An aspartate, set in an acidic loop beside a patch of tyrosine-bearing strands, marks this binding site on the Imm33 domain-containing immunity protein from Bacteroidota. The binder is a nanobody.

Target sequence: MASFFSDKKSSTSPQKAFKESNDTAVFTTKFVLDDKKEITYVTHESDDGAWQFFSDDEFMDFEKVAKVVGLGEIIERDRTVLELADMPIGHYAYRKNISDKWTVQRQEE

Starting design: QLQLVESGGGLVQAGGSMRLSCAASRNVDEFKVGWHRQAPGKQRELVAKIFPTLQNYADSVKGRFTISRDNTKNTVYLQMNSLKVEDTAVYYCAANSRSSGDYYWGQGTQVTVSS

Folding the sequences together gives this model.
Amino acid sequence: MASFFSDKKSSTSPQKAFKESNDTAVFTTKFVLDDKKEITYVTHESDDGAWQFFSDDEFMDFEKVAKVVGLGEIIERDRTVLELADMPIGHYAYRKNISDKWTVQRQEE
Amino acid sequence: QLQLVESGGGLVQAGGSMRLSCAASRNVDEFKVGWHRQAPGKQRELVAKIFPTLQNYADSVKGRFTISRDNTKNTVYLQMNSLKVEDTAVYYCAANSRSSGDYYWGQGTQVTVSS
Repeated sequence: MASFFSDKKSSTSPQKAFKESNDTAVFTTKFVLDDKKEITYVTHESDDGAWQFFSDDEFMDFEKVAKVVGLGEIIERDRTVLELADMPIGHYAYRKNISDKWTVQRQEE
Repeated sequence: QLQLVESGGGLVQAGGSMRLSCAASRNVDEFKVGWHRQAPGKQRELVAKIFPTLQNYADSVKGRFTISRDNTKNTVYLQMNSLKVEDTAVYYCAANSRSSGDYYWGQGTQVTVSS
């Protein structure tokens, strides 16, 4: 029993993949990149299909904290974002921390 | 462009309870919404915040205060129980967009806890 269940860990099975390539430009913040903060909020924008990856950190001006990176770098830092690969445009996801499950909601217009 | 209006403040005896309301002029699901307070001669401090359903509290109020949200009314509540004299302050509602960083404040509501 214990060995059977202990062999079942993180979602190492083939999972969802983003339709975007790993070189696709996505937005994040200096908190995620430089400060290594956990990703807890993800948006898939209806306007232009952009993906944005945020920590719980607060900021006053996105332009001052924003960073552009390849999608592959986000996935390398936190593979749990792959769970959101099929999230439609106009939706966002949030969670308490990296160990929590994602909750997905449609953006209000 | 987002307006926040606090209500529910007033005078209450220590050990009592009070509920504050923060009514938003539109949907705030993508905002962190929180309560801050400022006592006389003190700096404004965060009391509690919620996004959309994930709650965080200052240590000084854990177990006594509860933040909640009614999405159908665009309203965020702060239930304050076991009130202490040191909870006396002006309480401000604030909303911060998680994607833009835009920040909005209400005008505040006075809470006075008498011994």

Numbering runs sequentially along each chain, not by an antibody scheme. The aspartate is target D56, which starts out paired with binder K32, K49 and R98, from the binding loops CDR1, CDR2 and CDR3 respectively. All structures and binding outcomes here are computed, and none has been checked by experiment.

Problem: What happens when the starting design takes S100M and Y103T, both in CDR3?

Solution: Predicted binding is far weaker. Binder S100 had a backbone hydrogen bond with target F62, while Y103 bonded to target E58 and lay against M60. The variant cannot be placed reliably, so its contacts are unknown, and neither change can be blamed alone.

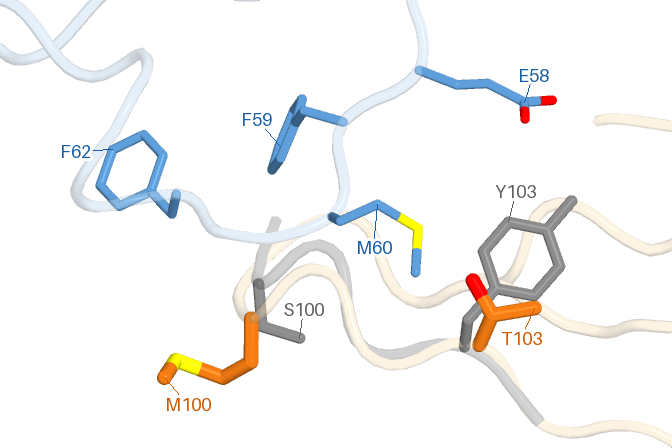
S100M and Y103T are laid onto the earlier pose, with old side chains gray, new ones orange and target E58, F59, M60 and F62 blue. Throughout, dashed lines are the polar contacts of just the one model drawn; the description keeps to bonds found in a majority of the models.

Problem: How does the CDR3 pair S99N and S100F fare?

Solution: It is predicted to be deleterious. The original serines sit against target F54 and F62, and the variant has no dependable pose. Larger side chains may crowd this stretch, though the effects of the two changes cannot be separated.

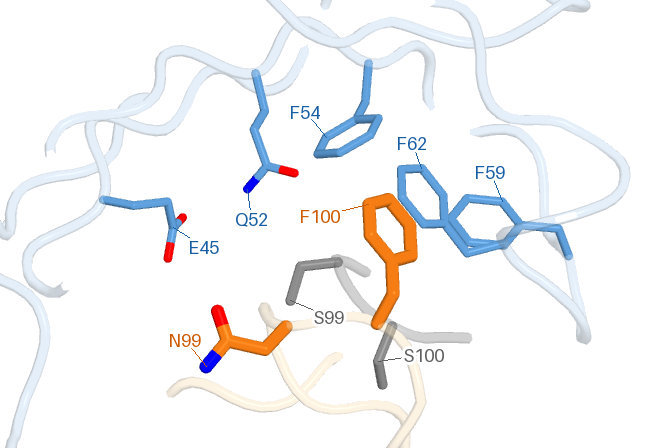
S99N and S100F appear near target F54, F59 and F62.

Problem: What does K32R do in CDR1?

Solution: Predicted binding is far stronger, and this becomes the best design so far. Like lysine, arginine forms a salt bridge with target D56 and a hydrogen bond to its backbone. Contact with target E58 goes, and binder T53 gains a hydrogen bond to target Y94. The broader charged group may seat this design differently, but the contacts do not explain so large a gain.

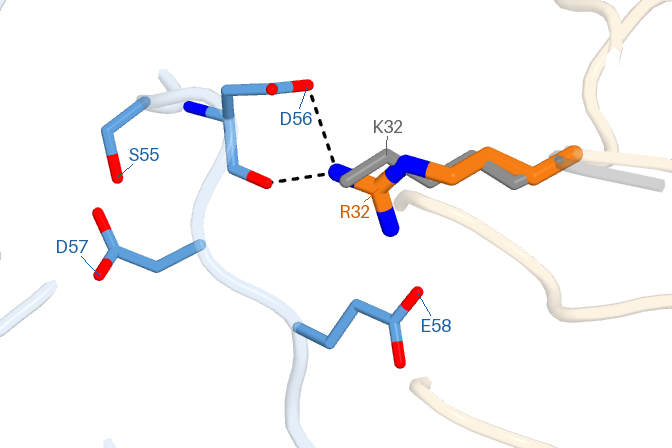
K32R is shown with target S55, D56, D57 and E58.

Problem: With R32 carried forward, what follows from R98L in CDR3?

Solution: The design is a much poorer predicted binder. Arginine hydrogen-bonded to target T40 and the S55 backbone, paired with D56 and rested on Y41. Leucine keeps only the Y41 contact, and binder R32 also loses its bond to the target D56 backbone. A hydrocarbon side chain apparently cannot satisfy this polar spot.

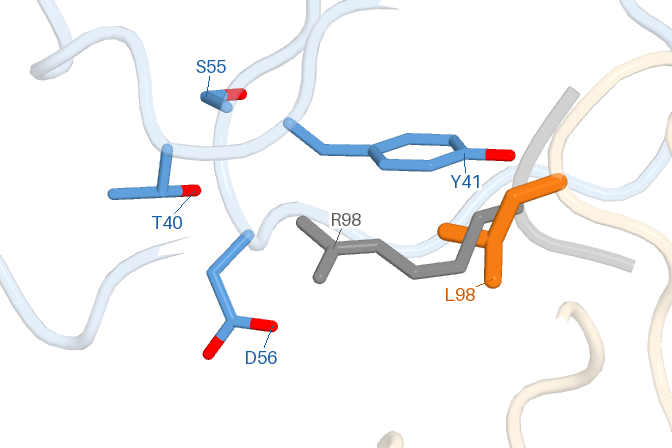
R98L is shown with target T40, Y41, S55 and D56.

Problem: How does F51M, in CDR2, compare with the best design so far?

Solution: It is predicted to bind worse. Phenylalanine lay against target Y41 and Y94, whereas methionine touches D56. CDR1 picks up contacts with target E108 and Y94, but the losses include binder R32's salt bridge and T53's hydrogen bond. A flat ring probably suits the tyrosines better than a flexible chain.

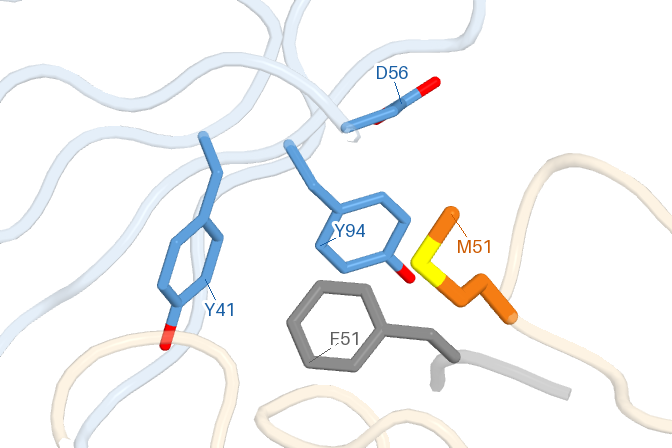
F51M appears with target Y41, D56 and Y94.

Problem: What is the effect of E30L in CDR1?

Solution: Predicted binding is weaker. Leucine touches target Y92 and Q107 just as glutamate did, while binder N27 loses contact with target E108. The position may prefer a polar side chain, though its own contacts do not show why.

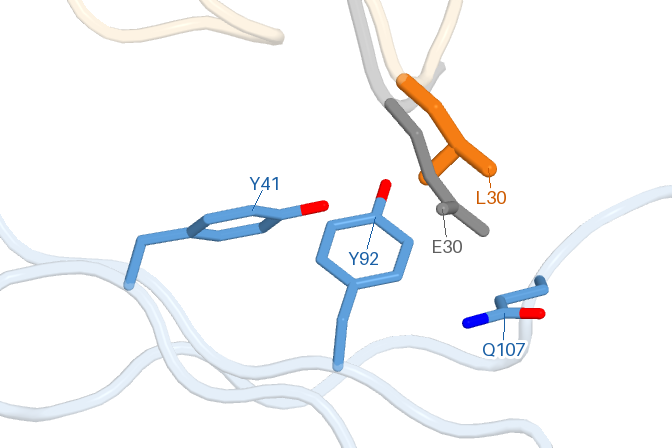
E30L is drawn beside target Y41, Y92 and Q107.

Problem: What comes of G101W in CDR3?

Solution: The change is predicted to be very harmful. Glycine only grazed target F59, M60 and D61, and with tryptophan no trustworthy pose emerges. There may be no room for a large ring, or the loop may need the backbone freedom of glycine.

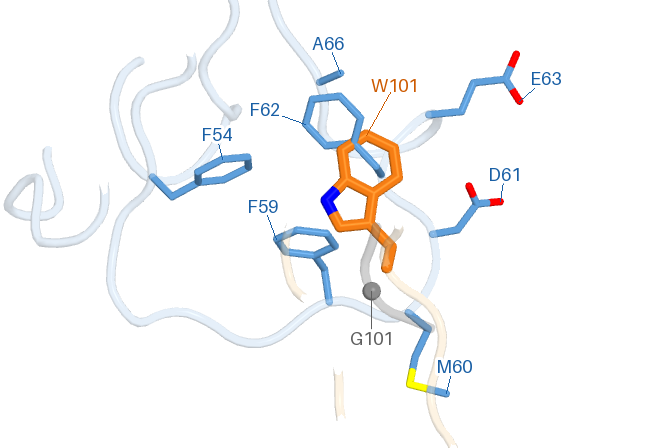
G101W is laid onto the earlier pose near target F59, M60, D61 and F62.

Problem: How do F31Y in CDR1 and Q55T in CDR2 act together?

Solution: They are predicted to be beneficial, and both join R32 in the best design so far. Neither position touches the target steadily, before or after, but binder E30 gains a hydrogen bond to target Y41. An indirect effect on loop shape is plausible, and the credit belongs to the pair.

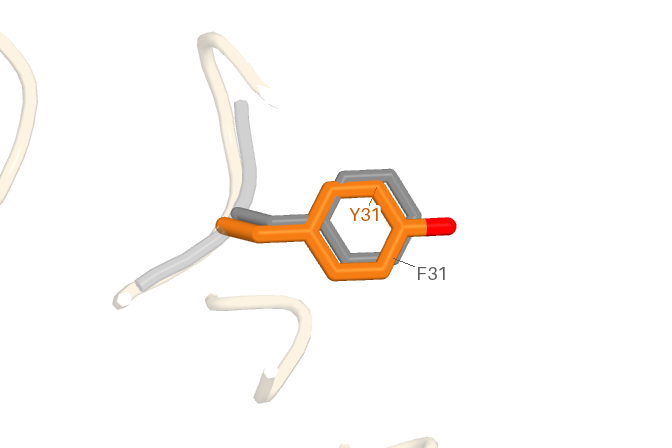
F31Y is shown with no target residue near enough to draw.

Problem: What does E30L do now that Y31 and T55 are present?

Solution: The design is again predicted to bind worse. Leucine stays against target Y92 and Q107 but cannot make glutamate's hydrogen bonds to Y41 and Q107, and binder S99 parts from target F54. Those bonds may contribute, but they cannot be the whole reason, since E30L was also unfavorable when they were absent.

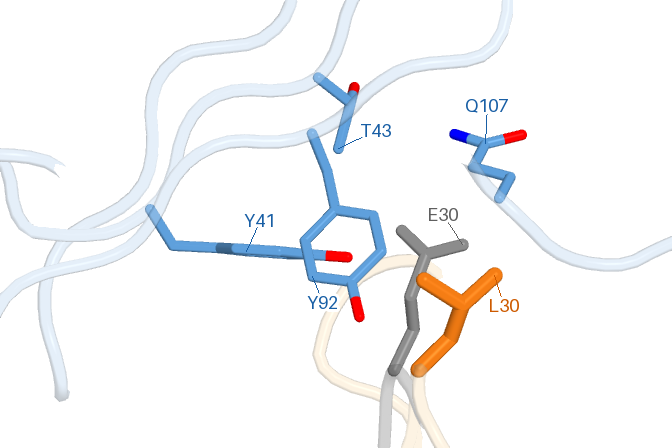
E30L appears with target Y41, T43, Y92 and Q107.

Problem: What results from D29V in CDR1 combined with R98K in CDR3?

Solution: Predicted binding is much weaker. Valine removes a negative charge close to target E108 and only brushes the surface. Lysine retains arginine's contacts with target D56 and Y41, but not the hydrogen bonds to T40 and the S55 backbone. Binder R32 gains a salt bridge to target E58, and E30 loses its bond to target Q107. Charge alone may be insufficient at position 98, although D29V could share the blame.

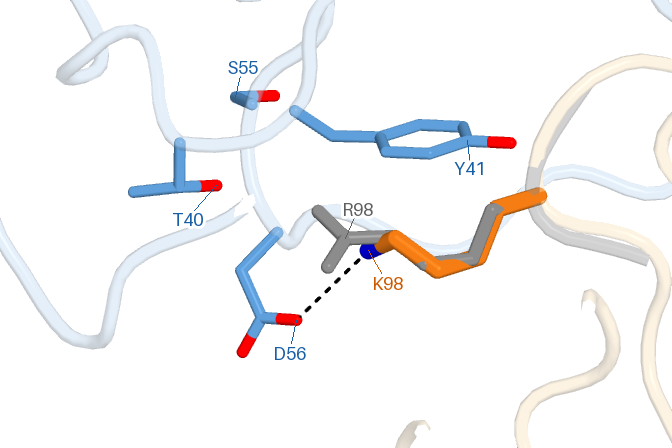
R98K is drawn with target T40, Y41, S55 and D56.

Problem: How does the design respond to L54Q in CDR2?

Solution: It is a far poorer predicted binder. Leucine lay across target Y94, R95 and K96, while glutamine reaches only K96. Binder E30 also loses its hydrogen bonds. The tyrosine ring and the carbon stems of its basic neighbors probably favor a nonpolar partner.

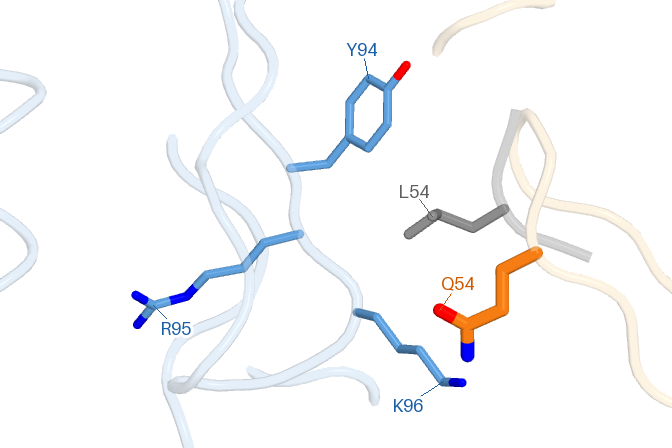
L54Q is shown beside target Y94, R95 and K96.

Problem: What about F51I in CDR2 together with S99I in CDR3?

Solution: The pair is predicted to be strongly deleterious. Binder F51 had met target Y41 and Y94, and S99 target F54, but the variant's placement is too uncertain to compare. Losing the ring is a plausible cause, given F51M, though this design does not isolate it.

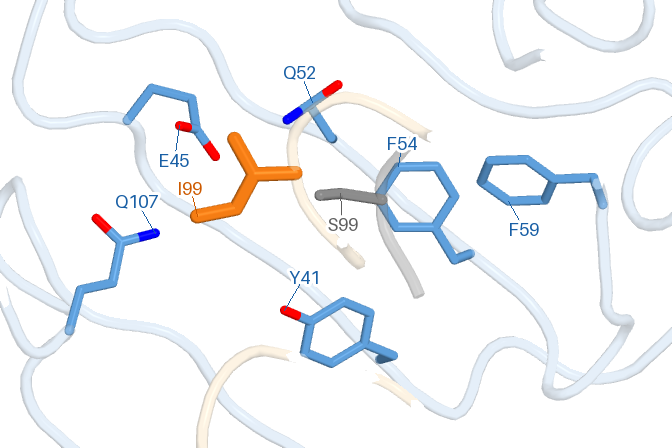
S99I appears near target Y41, Q52, F54 and F59.

Problem: What does P52E do in CDR2?

Solution: It is predicted to be helpful and is carried into the best design so far. Glutamate keeps proline's contacts with target Y92 and Y94 and adds a hydrogen bond to Y92. Binder N96 gains a bond to the target F59 backbone, while T53 loses its bond to target Y94 and L54 its contact with target R95. A carboxylate is a good partner for a tyrosine hydroxyl, which may explain the gain.

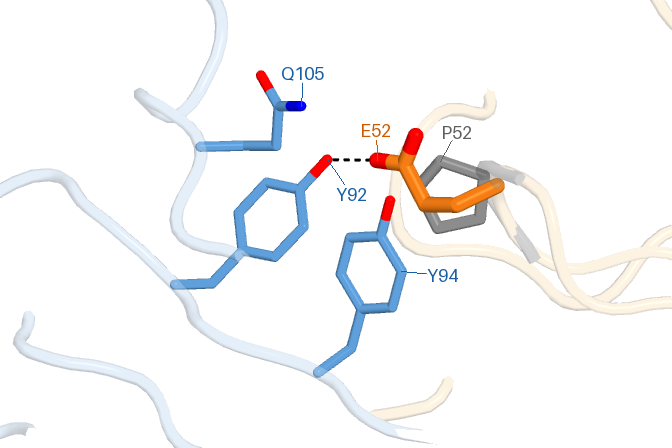
P52E is shown with target Y92, Y94 and Q105.

Problem: With E52 in place, how does Y103M in CDR3 fare?

Solution: It is predicted to be neutral and is not kept. Methionine rests against target M60 as tyrosine did, although binder R32 loses a bond to the target D57 backbone. Nonpolar contact seems sufficient here, with or without a ring.

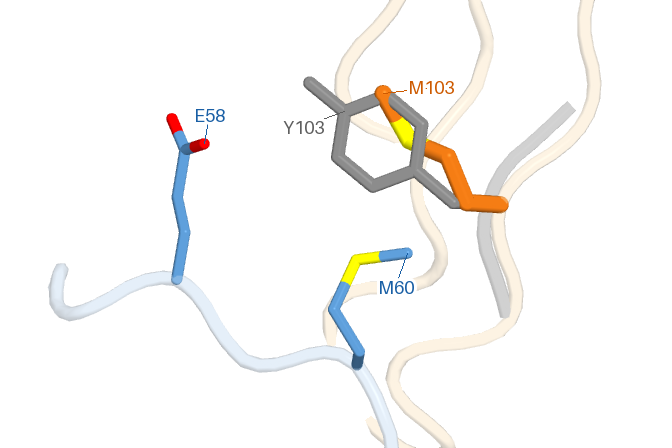
Y103M is drawn beside target E58 and M60.

Problem: What does S99I in CDR3 do by itself?

Solution: It is predicted to be harmless but no improvement, so serine stays. Isoleucine trades contact with target F54 for Y41 and T43, apparently an even exchange. This points to F51I as the likelier trouble in the earlier pair, though that design lacked E52.

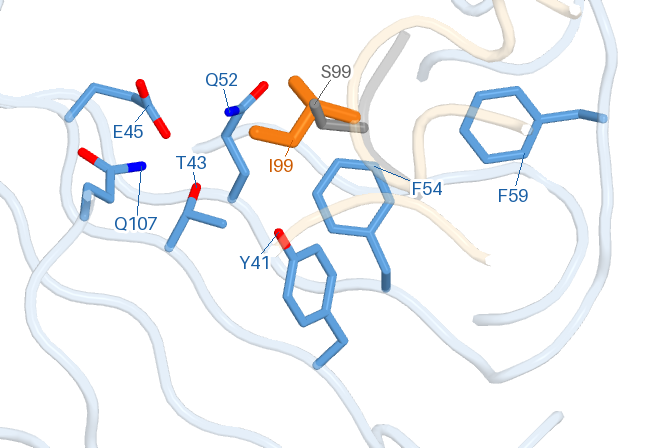
S99I is shown near target Y41, T43 and F54.

Problem: What happens when R32K returns lysine to CDR1?

Solution: Predicted binding is about the same, and arginine is retained. Lysine keeps the salt bridge and backbone bond to target D56, loses the bond to the D57 backbone and adds a salt bridge with E58. Arginine's large earlier advantage therefore seems to depend on the surrounding sequence.

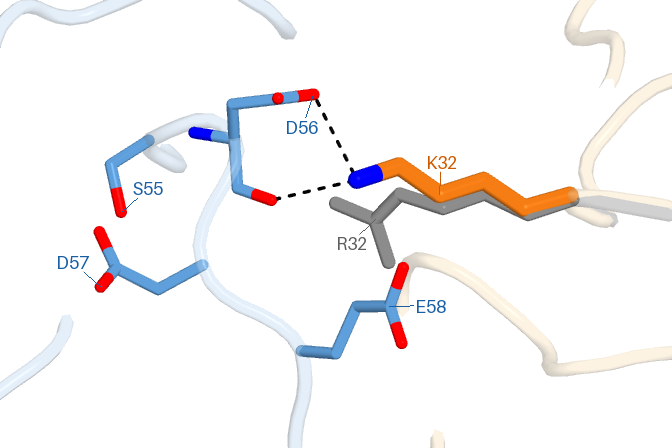
R32K appears with target S55, D56, D57 and E58.

The best design overall carries F31Y, K32R, P52E and Q55T. It is predicted to bind far better than the start, with a confidently modelled interface.

Final sequence: QLQLVESGGGLVQAGGSMRLSCAASRNVDEYRVGWHRQAPGKQRELVAKIFETLTNYADSVKGRFTISRDNTKNTVYLQMNSLKVEDTAVYYCAANSRSSGDYYWGQGTQVTVSS

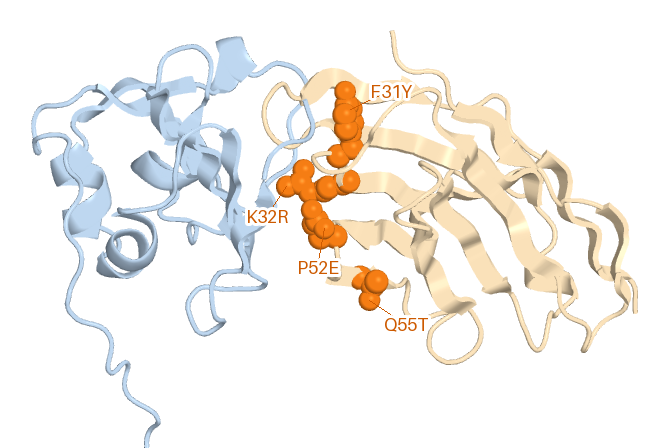
The whole final complex shows the target in pale blue and the binder in pale orange, with side chains that differ from the start as orange spheres.

The predictions favor a binder that brings positive charge to the target's acidic loop. That means arginine at binder position 98, reaching target T40, S55 and D56, and arginine or lysine at 32, with K49 alongside facing target E58. Against the target's tyrosines they favor an aromatic ring at binder position 51, nonpolar leucine at 54, and glutamates able to accept hydrogen bonds at 30 and 52. Binder Y31 and T55 are favored as a pair, despite making no steady contact.

In CDR3, the predictions tolerate isoleucine at 99 and methionine at 103, but favor leaving S100 and G101 small, although position 100 was only changed in combination. They argue against removing the ring at 51, making 54 polar, or putting leucine at 30 or 98.